# Side-chain changes in a minibinder against a Paenibacillus carbohydrate binding protein

The target was a carbohydrate binding protein from Paenibacillus.

Target sequence: MSIINYVANSGFESGLTGWVTSGTVTLNSTYSQTGSNSAQVAGGTSGSYIYKLVSVPDSNNFELMVSLSKNGSGLGPSVIIGVFYFTTGLVYQNTGLLATIPSRLPDGTANNWKTAYFNVEPAFPGATVAQIFITTGLLANSADLLVDDVQLLNSL

Starting binder sequence: QKLIIEHVKVKYEGEEKSALKLQLDDDEEGLGVVYDEEDNKYFLQDKNGKLKEISYKEAKEFLRN

Predicted structure:
């Protein structure tokens, strides 16, 4: 039996390669859950987000695991996480996950990280592209989100 | 069809709230799902901006192709 992680560069050790960003998203090479890097997604009212499109089998359940923290001791943002499915022609089909992590993130600069775990509903038949989408909820003066180890895993 | 995801501000029960709106680009009536992450509530928003609270299951059904 082998566990498959469908997300290449899930720990950002190749920088932001393969990840699509909007707003302010930078590489943090100081604080990470694993390795040397994490993705830093601006908080506040920026509306910044990061996502990755990955190839997946349709009709399969998945597990999503992601490491989350905030960049500093101040007010943290909430985090919204989605998994959306598309055909290879990028025609939207269905949603596998839409969830929130409340504004209670640990401080990654103090080496504190939360691992979030989700069951992800399967893609409809023929939908073999998954978009893993991560954004901060808008909250004035909130710290930046740190993201690491974004894993979409096969389920038993 | 394409999925449009945007941060929005909405008014509900007299309060302005930040939310995430999910909308299919070919919806002729301009309907979309509004997700209030703070309270973990889902709404269907009509073209006039009016919100009706719906369940997570109903939100997923609206967004199915």

All structures and outcomes described here were computed predictions, not laboratory measurements.

1. The binder change Y42F improved predicted binding. On strand 4, tyrosine had only grazed target L98, whereas phenylalanine rested against it. Removing the hydroxyl probably let the ring settle closer to this nonpolar side chain. The variant became the running best.

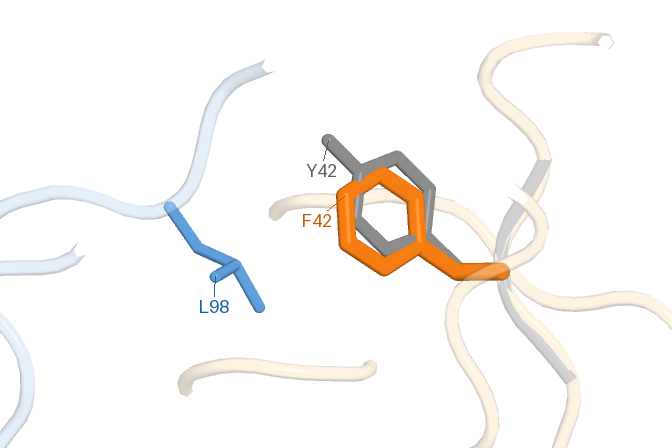
Y42F beside target L98, with the old side chain in gray, the new one in orange and the target in blue. Each close-up shows one of several predicted models, with close polar atoms joined by dashes; only those that persist from model to model count as bonds in the text.

2. Y35H on strand 3 and E37S in the adjoining loop were together expected to enhance affinity, and both were kept. H35 retained contact with target L98, A99 and T100, gave up I80, and hydrogen-bonded to T100 itself where tyrosine had bonded to its backbone. S37 stayed against target I80, left T100, and added a backbone hydrogen bond to target S78. Binder D36 and N40 also gained hydrogen bonds to target T100. The smaller side chains may have allowed this polar network to form, but neither change could be credited alone.

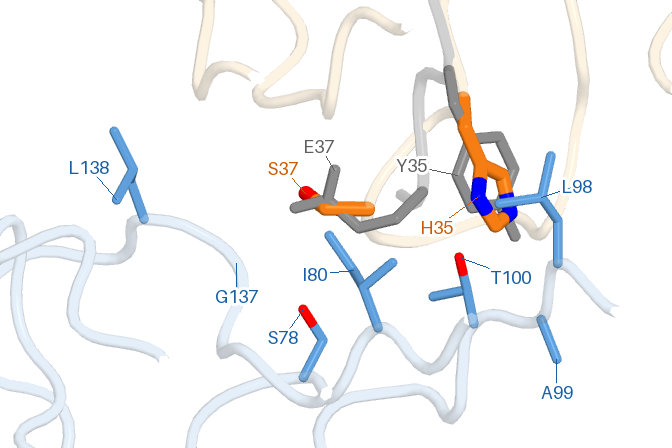
Y35H and E37S, with target residues including S78, I80, L98, A99 and T100.

3. L24P greatly reduced predicted binding. The leucine on strand 2 had lain against target Y92, but proline made no lasting contact, and the bond from binder D36 to target T100 disappeared. Proline lacks a backbone NH, so it may also have disturbed the strand. Leucine was retained.

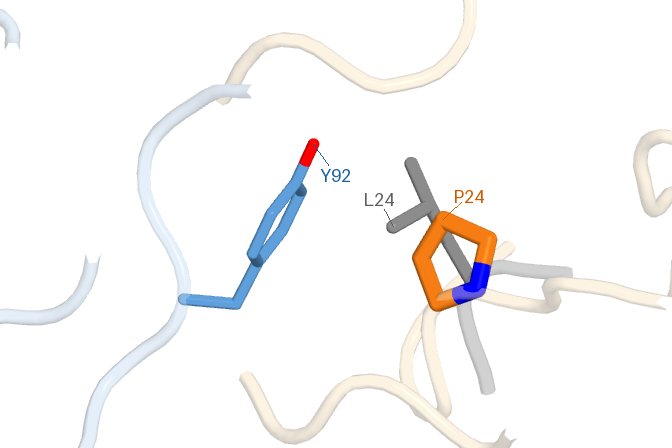
L24P beside target Y92.

4. With S18M, also on strand 2, expected affinity fell sharply. Serine had hydrogen-bonded to the backbone of target L138, while methionine offered only packing there. Binder D36 and N40 lost their bonds to target T100 as well. The added nonpolar bulk was apparently a poor trade for a well-placed hydroxyl, and serine stayed.

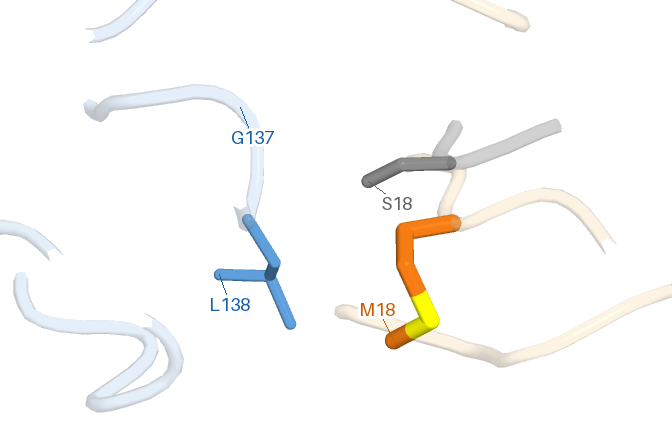
S18M near target G137 and L138.

5. Combining L3Q on strand 1 with L63I in the helix strongly reduced predicted binding. L3 had packed against target F84 and Y92, and the backbone of L63 had hydrogen-bonded to that same tyrosine. The variant could not be placed reliably on the target, leaving its contacts unknown. A polar amide among aromatic rings and a beta-branched residue in a helix were both plausible liabilities. Neither change was kept.

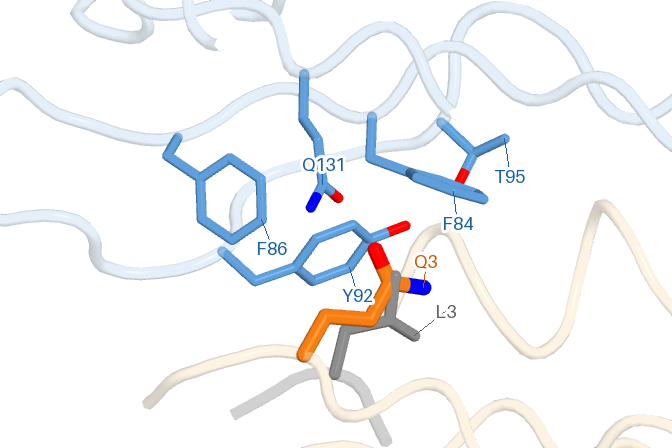
L3Q, with target residues including F84, F86 and Y92.

6. L63Y was expected to reduce affinity substantially. The new ring packed against target Y92, but the backbone hydrogen bond to that residue was gone. So were the bonds from binder D36 and N40 to target T100, and from binder S37 to target S78. Accommodating the ring may have shifted the binder, and the change was dropped.

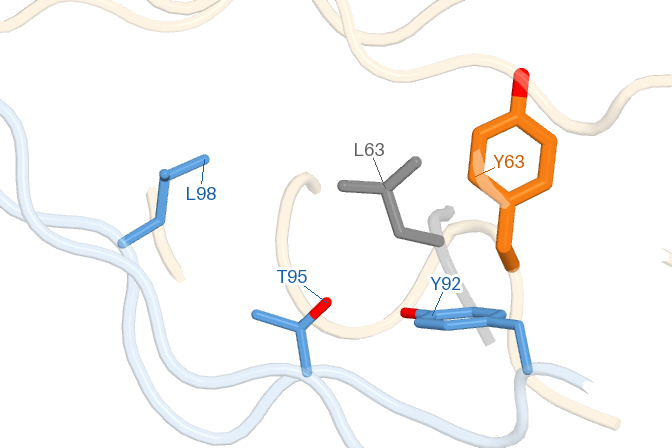
L63Y with target Y92, T95 and L98.

7. I5L on strand 1, paired with the loop change D27E, improved predicted binding. Leucine met target F84 and F133 just as isoleucine had, and neither acid at position 27 held a steady contact. Binder N65 gained packing against target Y92. Leucine may have fitted the aromatic pair better, although the two changes were never separated. Both entered the running best.

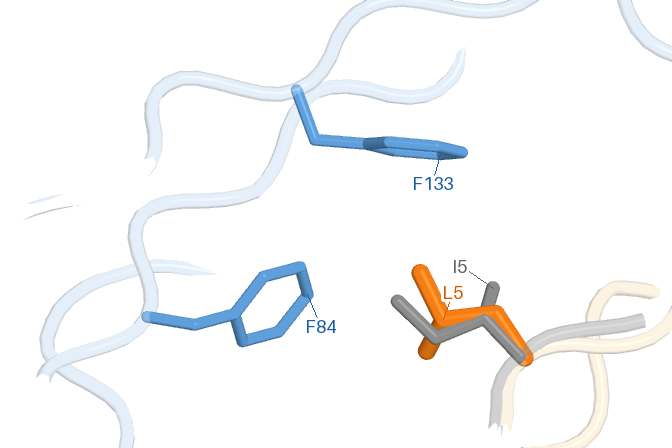
I5L beside target F84 and F133.

8. E53Q left predicted binding essentially unchanged. Neither side chain at this strand 5 position engaged the target consistently, which suggested that its charge mattered little to recognition. The running best kept glutamate.

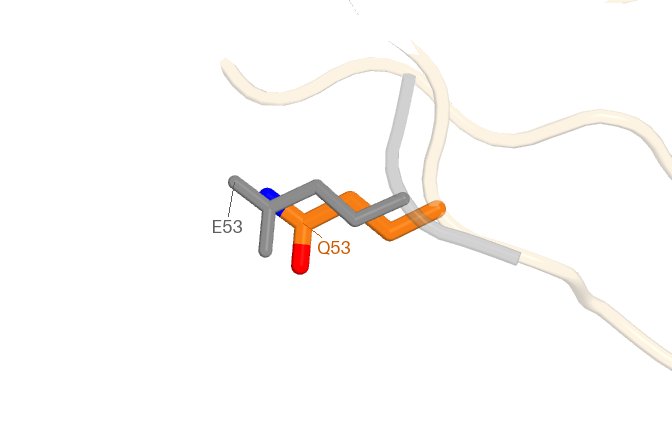
E53Q, with no target residue near enough to be drawn.

9. After H7P on strand 1, expected affinity was about the same. Histidine had touched target G47, T135 and L138 and hydrogen-bonded to T135, whereas proline kept only G47 and L138. New packing elsewhere may have compensated: binder K9, L20 and H35 reached target L138, F133 and I80, respectively. The change was not carried forward.

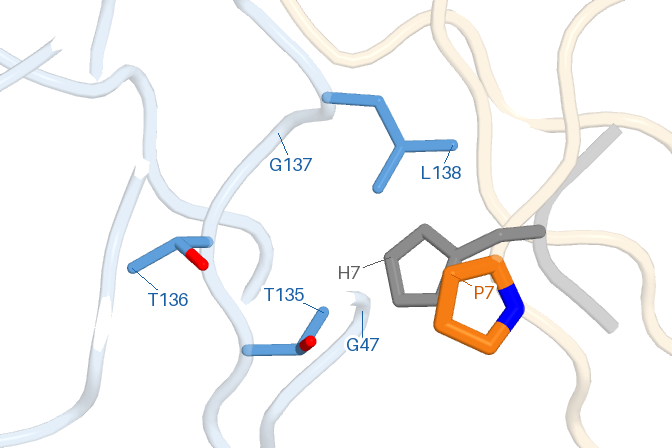
H7P, with target residues including G47, T135 and L138.

10. H7R markedly reduced predicted binding. Arginine preserved the hydrogen bond to target T135 and the contact with L138, and added a bond to the target backbone at T136. It lost histidine's packing against target G47 and T135, however. Since compact proline had been tolerated, arginine's length or charge was the likelier problem. Histidine remained.

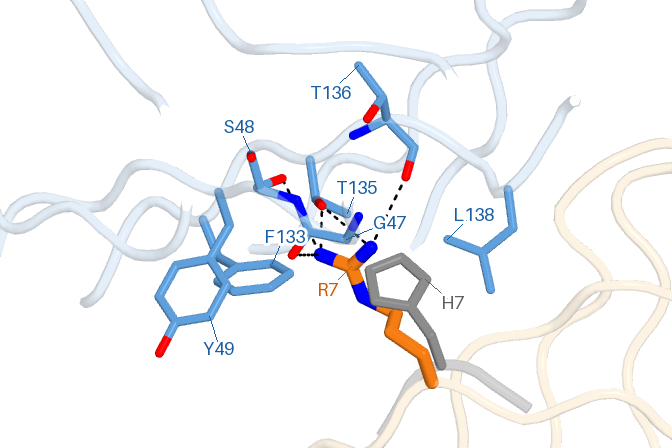
H7R, with target residues including G47, T135, T136 and L138.

11. The loop change S37D brought a large reduction in predicted binding. Aspartate still lay against target I80, but bonded to target S78 through its side chain instead of its backbone. Binder D36 and N40 lost their bonds to target T100. Those bonds had also been absent with the original glutamate, suggesting that a small neutral residue suited this loop better than an acid. Serine was kept.

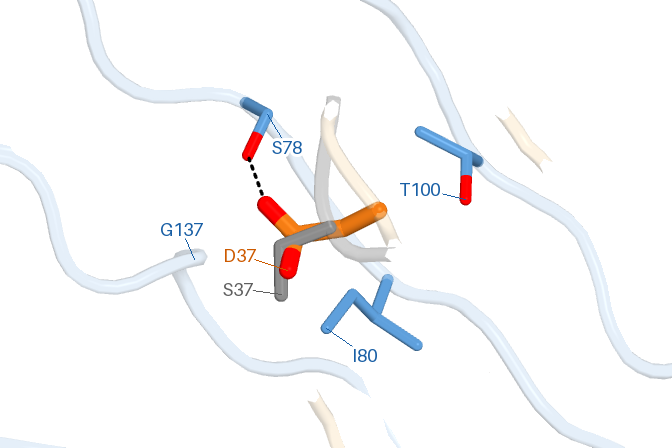
S37D with target S78, I80, T100 and G137.

12. L63M was expected to reduce affinity. The backbone hydrogen bond from the helix to target Y92 persisted, and binder L3 even gained contact with target F86, so the contacts did not explain the loss. Leucine stayed in the running best.

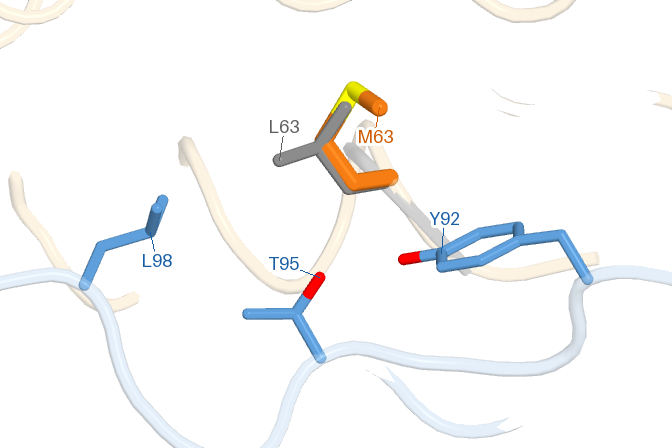
L63M with target Y92, T95 and L98.

13. With Q1P at the binder's N-terminus, predicted binding improved. Both residues made the same backbone-to-backbone hydrogen bond with target Y92, and no new contact accounted for the gain. Proline's ring may have restrained the terminus in a shape suited to that bond. This variant became the running best.

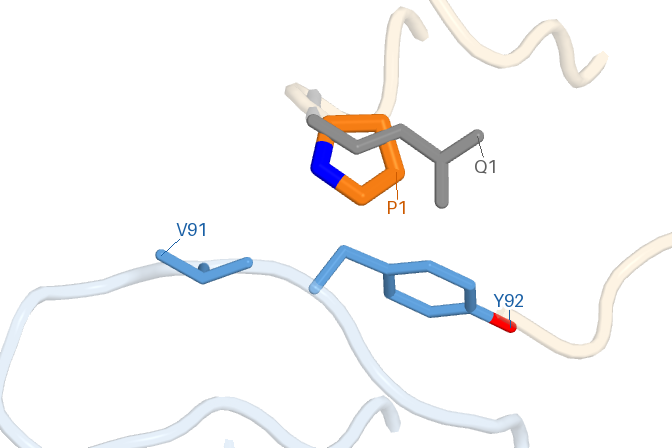
Q1P beside target V91 and Y92.

14. P1G reduced predicted binding. Glycine merely brushed target Y92, without the backbone hydrogen bond that proline had made. The order of preference, proline over glutamine over glycine, was consistent with a cost for flexibility at this terminus. Proline was retained.

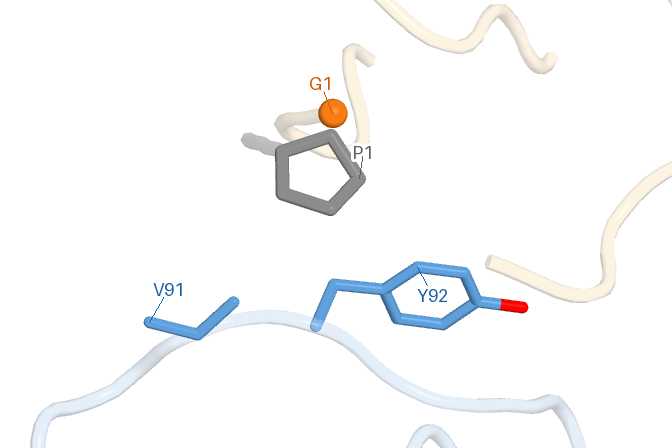
P1G beside target V91 and Y92.

15. Y56H in the helix lowered expected affinity. Histidine reproduced tyrosine's hydrogen bond to the backbone of target L98 but not its packing against that residue. The larger ring probably served better because it could do both, and tyrosine stayed.

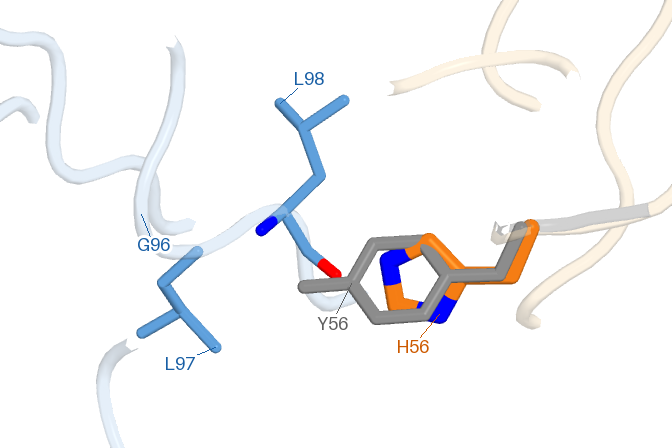
Y56H with target G96, L97 and L98.

16. L20V made no appreciable difference to predicted binding. Both side chains reached from strand 2 to target I80, so this nonpolar contact seemed to tolerate a shorter partner. The change was not adopted.

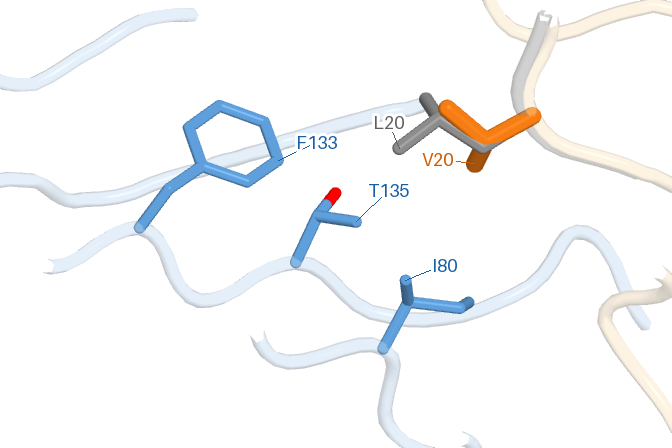
L20V with target I80, F133 and T135.

The best design overall was variant 13, which carried Q1P, I5L, D27E, Y35H, E37S and Y42F. Its predicted binding was greatly improved over the start, and its interface was modelled with confidence.

Final binder sequence: PKLILEHVKVKYEGEEKSALKLQLDDEEEGLGVVHDSEDNKFFLQDKNGKLKEISYKEAKEFLRN

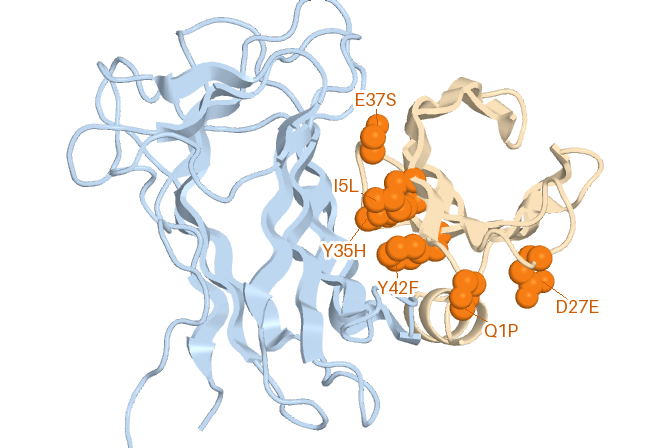
The final complex, with the target in pale blue, the binder in pale orange and the side chains that differ from the start as orange spheres.

Against this target, the predictions favored a nonpolar strand face. Binder leucines 3, 5, 22 and 24 together covered target F84, Y92, L98 and F133, while either leucine or valine at binder position 20 served target I80. Target L98 was best met by aromatic rings that packed against it, namely binder F42 and Y56, the latter also bonding to its backbone.

Around that face, the predictions favored compact residues and hydrogen bonds involving the backbone. Binder S18 reached target L138, and the binder pair H35 and S37 accompanied a network with target S78 and T100. Binder position 7 accepted histidine or proline. Near target Y92, the preferred binder residues were a rigid proline at position 1 and leucine at 63.

The predictions disfavored long side chains at binder positions 7 and 18, proline at 24, aspartate at 37, glycine at 1, histidine at 56, and tyrosine or methionine at 63. A new local contact was no guarantee of higher expected affinity, particularly when the hydrogen bonds to target T100 were lost along the way.